User: The target is a LysM domain protein from Lactobacillales, possibly just one domain of it: MTPAATTQASTTTTATAATTSSSKEWIAQKESGGSYTATNGQLIGRYQLSASYLNGDYSAANQEKVADQYVTSRYGSWDAAKSFWLSNGWY

The starting binder is a nanobody: QVQLQESGGGLVQAGGSLRLSCAASGRTKSIGVVGWFRQAPGKEREFVTAIKWLDGSTNYADSVKGRFTISRDNAKNTAYLQMNSLKPEDTAVYYCAGSSSNSLSDESEYRYWGQGTQVTVSS

Backbone model:
Amino acid sequence: MTPAATTQASTTTTATAATTSSSKEWIAQKESGGSYTATNGQLIGRYQLSASYLNGDYSAANQEKVADQYVTSRYGSWDAAKSFWLSNGWY
Amino acid sequence: QVQLQESGGGLVQAGGSLRLSCAASGRTKSIGVVGWFRQAPGKEREFVTAIKWLDGSTNYADSVKGRFTISRDNAKNTAYLQMNSLKPEDTAVYYCAGSSSNSLSDESEYRYWGQGTQVTVSS
């Protein structure tokens, strides 16, 4: 019997990922299937942003940071960005 | 697909002002830089100004510094070019352009172009 590992791990992991990542992850799946290396013309990575947004830094960490900045600047939140996507077919 | 549409061109007297707009539509996350270029009759197209959508960083050609101001409204996906103290030498077709690269002033990096709007400055 595995006594206690589930309790410690689930508390930390689940709380960290739960709400904000759901809309962000939904958009990542729509845009790239979640891949940091996906390309479509000039669109790069997990969130399909161009080099002009990423400033030449294609690392996963920068992709995450810039996507947050883009969405905040244009939509205010990832939930709003998802709502826009559902209405328009793109974000 | 990104589409750019200019508006606001026209005829104006020297010393006057015009404001141009560039509305971007489609998958605009493919262009993080919007620029304005202009082409006078018989001349090569030249850089006027550009702005980065995200942080608002700008670059201006020397010939327009202090007279022209670029701005953007991220929520409307629209860039604006306020042109003050216009001179006959500013007469040109003005093009809005979008770039996927980090360069602001290098015309070869702009892959998306509007149709152009005529600005005529009479003396």
């Amino acid at each position: 019997m595995t006594p206690a590992a589930t309790t410690q791990a689930s508390t930390t992991t689940t709380a960290t990922a739960a709400t904000t990542s759901s809309s962000k992850e939904w958009i990542a799946q729509k845009e790239s299937g979640g891949s940091y290396t996906a390309t479509n013309g000039q669109l790069i990575g997990r969130y399909q942003l161009s080099a002009s947004y990423l400033n030449g830094d294609y690392s996963a960490a920068n992709q995450e940071k810039v996507a947050d900045q883009y969405v905040t600047s244009r939509y205010g939140s990832w939930d709003a960005a998802k709502s826009f996507w559902l209405s328009n077919g793109w974000y | 697909q990104v589409q750019l549409q200019e508006s606001g061109g026209g005829l104006v007297q020297a010393g006057g002002s015009l404001r141009l707009s560039c509305a971007a539509s489609g998958r605009t996350k493919s262009i993080g830089v919007v620029g304005w270029f202009r082409q006078a009759p018989g001349k090569e197209r030249e850089f006027v100004t550009a702005i980065k959508w995200l942080d608002g960083s700008t670059n201006y050609a020397d010939s327009v510094k202090g007279r022209f101001t670029i701005s953007r409204d991220n929520a409307k996906n629209t860039a604006y070019l306020q042109m003050n103290s216009l001179k006959p030498e500013d007469t040109a077709v003005y093009y809005c352009a979008g770039s996927s690269s980090n360069s602001l002033s290098d015309e070869s990096e702009y892959r998306y172009w509007g149709q152009g709007t005529q600005v005529t400055v009479s003396s």

Where does it sit?

Advisor: It lies across the target's helical Glu31, Ser52, Tyr53, Tyr70 and Arg74, and loops bearing Gln42, Ser50, Trp90 and Tyr91. Numbering is sequential along each chain, not an antibody scheme. All structures and binding outcomes here are computed, not measured.

User: Evaluate the effect of G32P on predicted affinity.

Advisor: Predicted affinity decreases. The binder's Gly32, in CDR1, hydrogen-bonds through its backbone to target Ser52, and the variant has no reliable placement. Proline lacks an amide hydrogen and restricts the backbone, either of which could disrupt that bond.

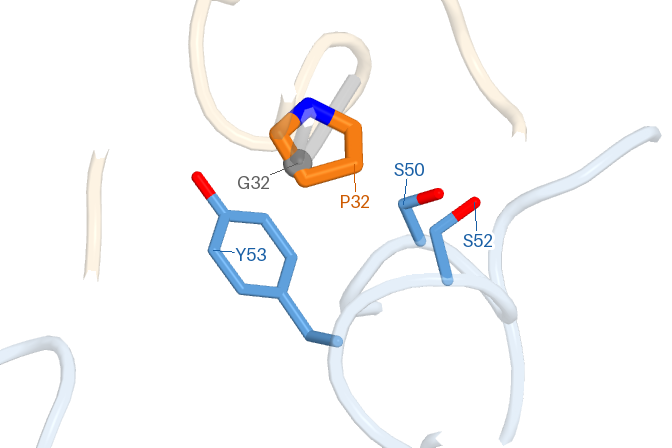
G32P near target Ser50, Ser52 and Tyr53, with the old side chain gray, the new one orange and target residues blue. The close-ups each come from a single predicted structure, whose polar contacts are dashed; some don't hold up in repeat predictions, and the text doesn't count them.

User: Is G26W predicted to impair binding?

Advisor: Yes, predicted binding is impaired. Gly26 in the binder's CDR1 only grazes target Trp90, and with tryptophan the docking becomes uncertain. The loop may need glycine's flexibility or small size.

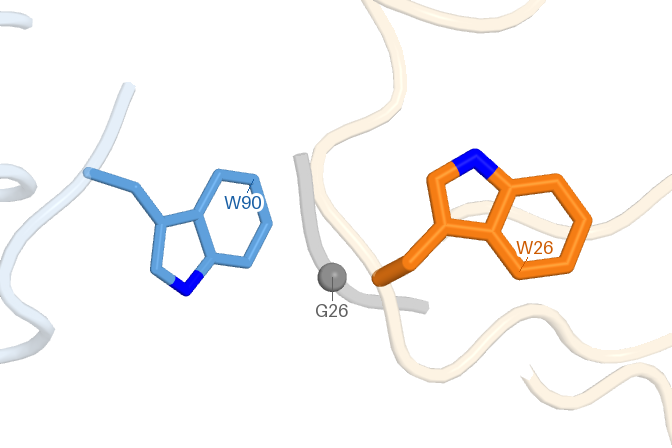
G26W beside target Trp90.

User: Can I order I31S without worrying about losing binding?

Advisor: No, predicted binding drops. The binder's Ile31, in CDR1, makes a backbone hydrogen bond to target Tyr53. Serine could too, yet no dependable complex emerges, so the nonpolar side chain may support the loop's shape.

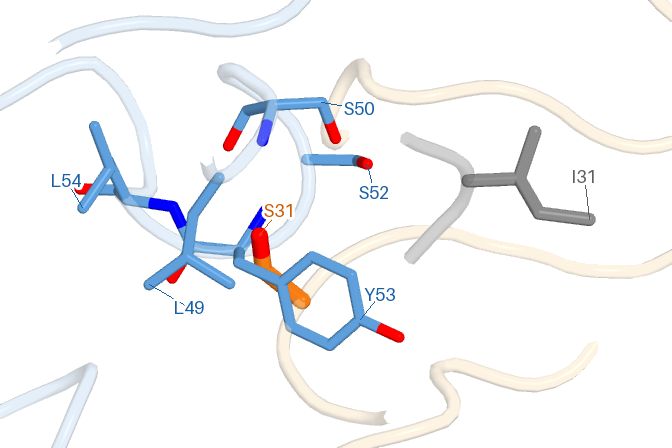
I31S, overlaid on the earlier pose, near target Ser50, Ser52 and Tyr53.

User: Would K29L be expected to raise or lower binding?

Advisor: It is predicted to lower it. The binder's Lys29, in CDR1, forms a salt bridge with target Glu31, rests against Leu49, Tyr70 and Tyr91, and pairs backbones with Ser50. Leucine leaves the binding mode unresolved, perhaps because it offers Glu31 no polar partner.

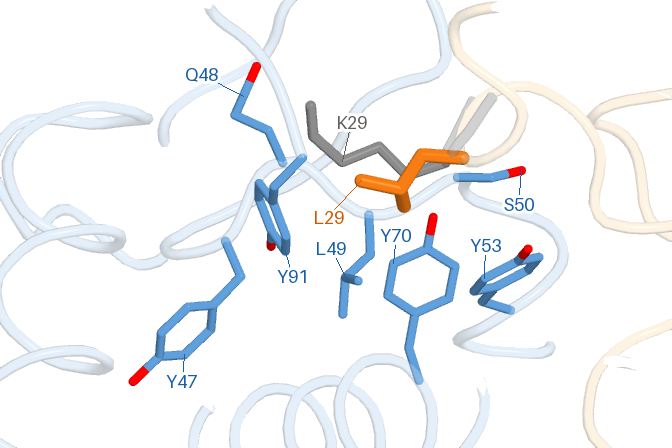
K29L among target Leu49, Tyr70 and Tyr91.

User: What does S99P do to the strength of the modelled complex?

Advisor: It weakens it, by prediction. Ser99 in the binder's CDR3 only brushes target Ser52, so lost contacts hardly explain why the variant cannot be placed reliably. Proline may distort the loop.

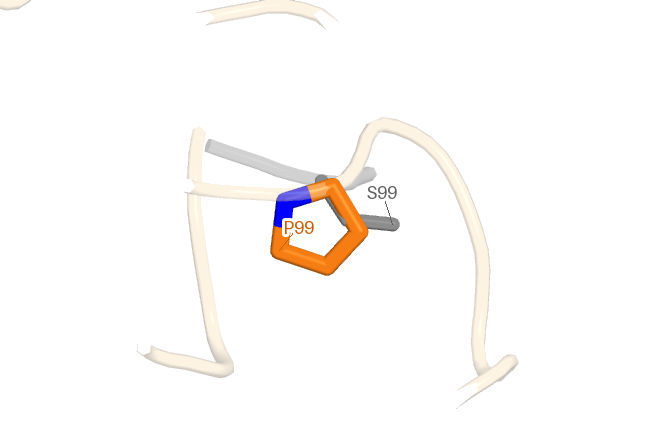
S99P, with no target residue close enough to draw.

User: Claim: K29Q and the starting design are predicted to bind about equally. True or false?

Advisor: False; the variant is predicted to bind better and becomes the current lead. The binder's Gln29 trades the salt bridge for a hydrogen bond to target Glu31 and adds others to the backbones of Gln48 and Tyr91. It loses Tyr70 but keeps the Leu49, Ser50 and Tyr91 contacts. An amide both donates and accepts hydrogen bonds, which seems to suit this pocket.

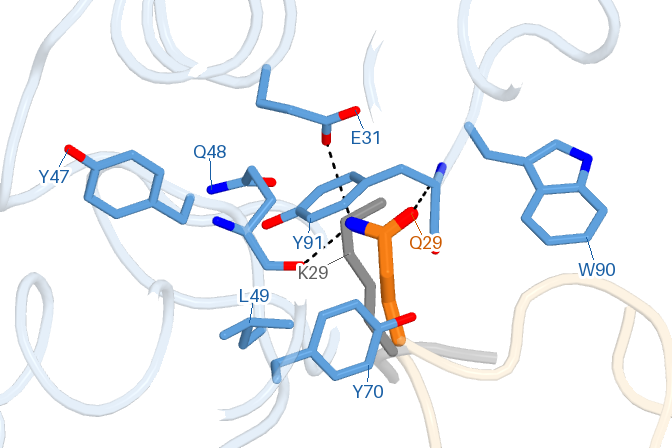
K29Q among target Glu31, Gln48, Leu49 and Tyr91.

User: Evaluate the effect of T28S+S99K on computed affinity.

Advisor: Predicted affinity decreases sharply, with no trustworthy pose. In the current lead, the binder's Thr28 in CDR1 hydrogen-bonds to target Tyr53 and Arg74, and its Ser99 backbone to target Ser52. Either the lost methyl or the long, charged lysine could be responsible.

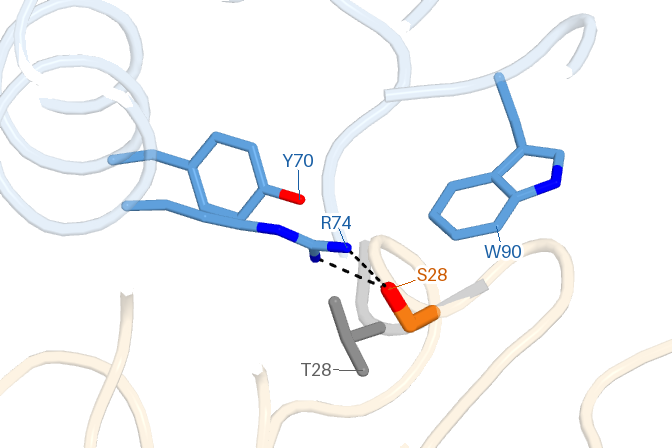
T28S near target Tyr70, Arg74 and Trp90.

User: Is I31V expected to impair binding?

Advisor: No, it improves predicted binding and is carried forward. The binder's Val31 keeps the backbone bond to target Tyr53, while its Leu54 loses contact with that tyrosine. The contacts don't explain the gain; valine may fit better by being smaller yet still branched and nonpolar.

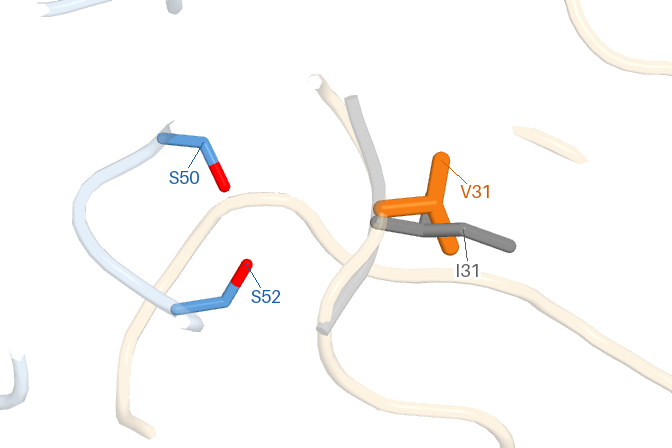
I31V near target Ser50 and Ser52.

User: Can I order Q29R without worrying about losing binding?

Advisor: No, binding is expected to drop. The binder's Arg29 gains a salt bridge with target Glu31 and contact with Tyr70, but gives up Leu49 and the bond to Tyr91's backbone. Despite new packing elsewhere, the binder's Arg27 loses its own bridge to Glu31, and its Ser30 a bond to target Ser50. The two arginines may compete.

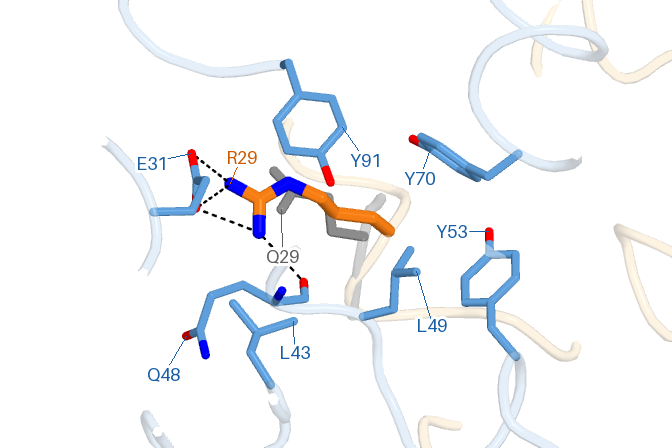
Q29R among target Glu31, Gln48, Tyr70 and Tyr91.

User: Relative to the current lead, would V33I+N102I be expected to raise or lower binding?

Advisor: The pair is predicted to raise it, and both replacements stay. The binder's Ile33 in CDR1 presses against target Ser52, which valine scarcely reached, and its Ile102 in CDR3 meets target Asn55 as asparagine did. Binder Leu54 gains target Tyr70, while binder Ser100 loses one bond to Ser52. Fuller nonpolar packing may help, though neither replacement can be credited alone.

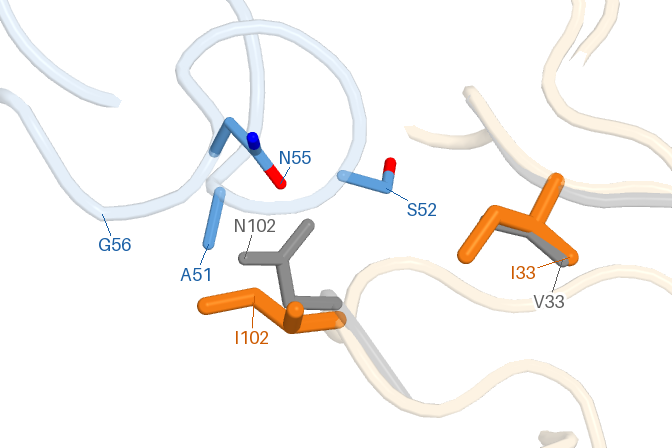
V33I+N102I near target Ala51, Ser52 and Asn55.

User: What does G26W do to the complex in this background?

Advisor: It greatly weakens the modelled complex. The binder's Gly26 still just skims target Trp90, and tryptophan again leaves the docking uncertain, suggesting the intervening replacements have made no room for it.

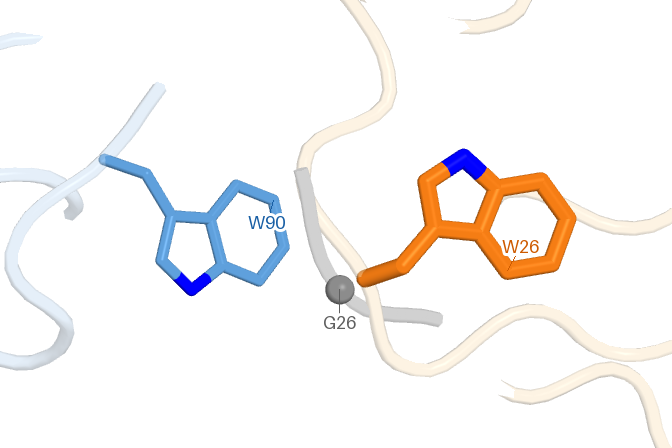
G26W next to target Trp90.

User: Claim: L54F and the current lead are expected to bind about equally. True or false?

Advisor: False; the variant is predicted to bind far worse, without a convincing placement. Leu54 in the binder's CDR2 nestles against target Val66, Gln69 and Tyr70. A rigid aromatic ring is probably too bulky for that helical surface.

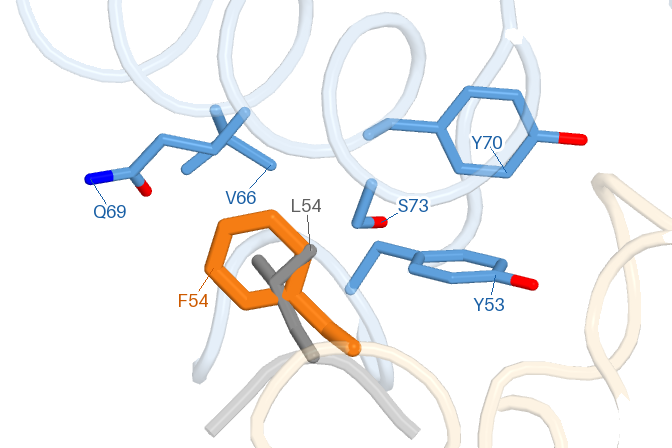
L54F near target Val66, Gln69 and Tyr70.

User: Evaluate the effect of S30I+V31T on modelled affinity.

Advisor: Predicted affinity falls steeply, and the pose becomes unreliable. The binder's Ser30 and Val31 make backbone hydrogen bonds to target Ser50 and Tyr53, respectively. Threonine adds polarity where serine already fared badly, but branched isoleucine could equally strain CDR1.

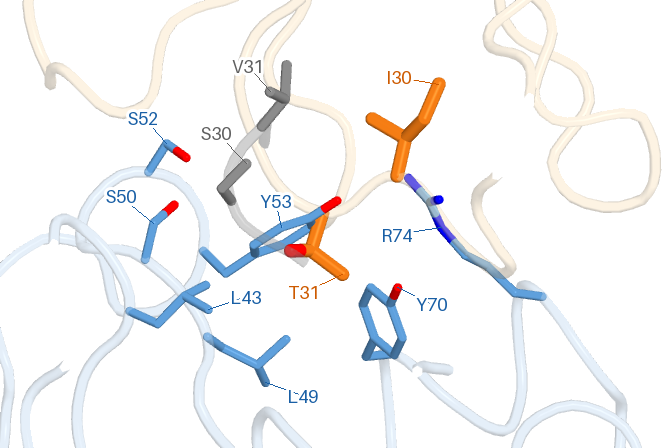
S30I+V31T, overlaid on the earlier pose, near target Ser50, Ser52 and Tyr53.

User: Does Q29W impair predicted binding?

Advisor: Yes, severely, according to the prediction, which finds no dependable arrangement. Tryptophan is probably too large for the pocket and unable to reproduce the bonds from the binder's Gln29 to target Glu31, Gln48 and Tyr91.

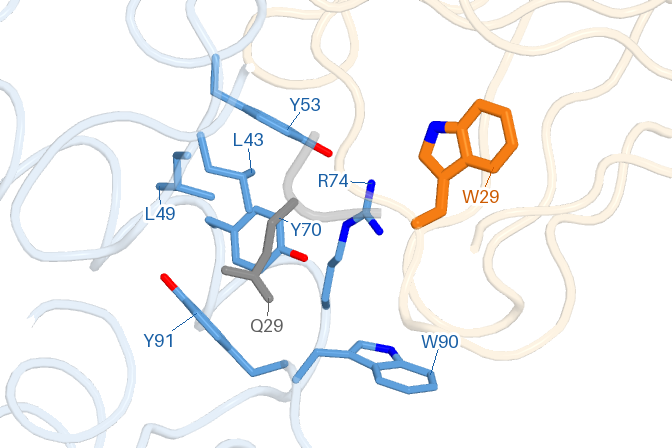
Q29W, overlaid on the earlier pose, among target Leu49, Tyr70 and Tyr91.

User: Can I order S30E without worrying about losing binding?

Advisor: Yes, predicted binding improves, making this the current lead. The binder's Glu30 keeps the backbone bond to target Ser50 and reaches Gln42 and Leu43, while binder Thr28 gains a hydrogen bond to target Tyr70. With no new salt bridge, length may matter more than charge.

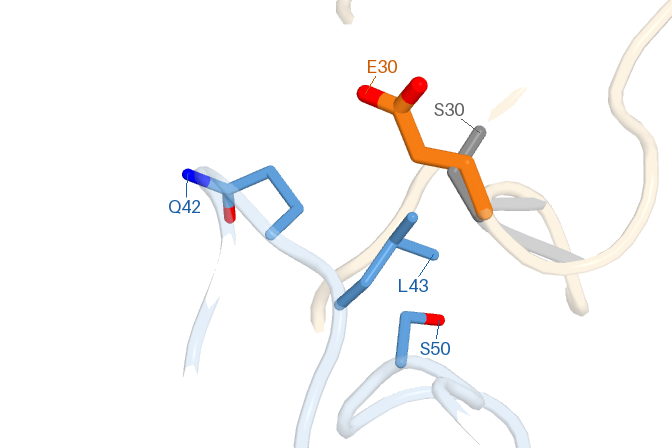
S30E near target Gln42, Leu43 and Ser50.

User: Would S100A be expected to raise or lower binding?

Advisor: Neither; predicted binding stays about the same, so the current lead stands. Like serine, Ala100 in the binder's CDR3 touches target Gln42 and pairs backbones with Ser52. New hydrogen bonds from it to target Ser50, and from the binder's framework Asn74 to target Ser73, bring no clear benefit. The hydroxyl seems dispensable.

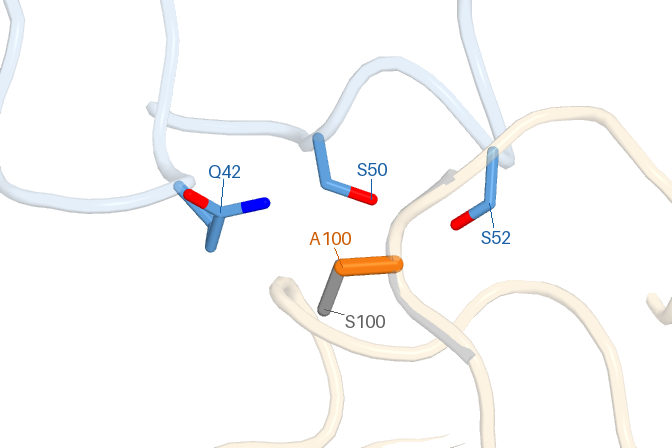
S100A near target Gln42, Ser50 and Ser52.

User: Which design is best overall, and what does this target want?

Advisor: The best carries K29Q+S30E+I31V+V33I+N102I and is predicted, with a confident interface, to bind far better than the start: QVQLQESGGGLVQAGGSLRLSCAASGRTQEVGIVGWFRQAPGKEREFVTAIKWLDGSTNYADSVKGRFTISRDNAKNTAYLQMNSLKPEDTAVYYCAGSSSISLSDESEYRYWGQGTQVTVSS

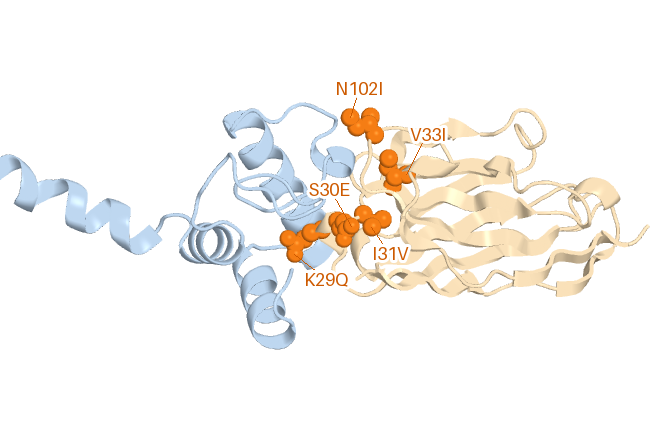
The whole final complex, with the target pale blue, the binder pale orange and side chains that differ from the start as orange spheres.

The predictions favor an interface carried by CDR1, its backbone bonded to target Ser50, Ser52 and Tyr53. The binder's Arg27 pairs with target Glu31, its Thr28 bonds to Tyr70 and Arg74, and glutamine suits the pocket at binder position 29 better than lysine, arginine, leucine or tryptophan.

Elsewhere on the binder, they favor long, polar glutamate at 30, small, nonpolar valine at 31, isoleucines together at 33 and 102, and leucine at 54, while 100 accepts serine or alanine. They argue against large aromatics at 26, 29 and 54, proline at 32 and 99, serine at 31, and the pairs T28S+S99K and S30I+V31T.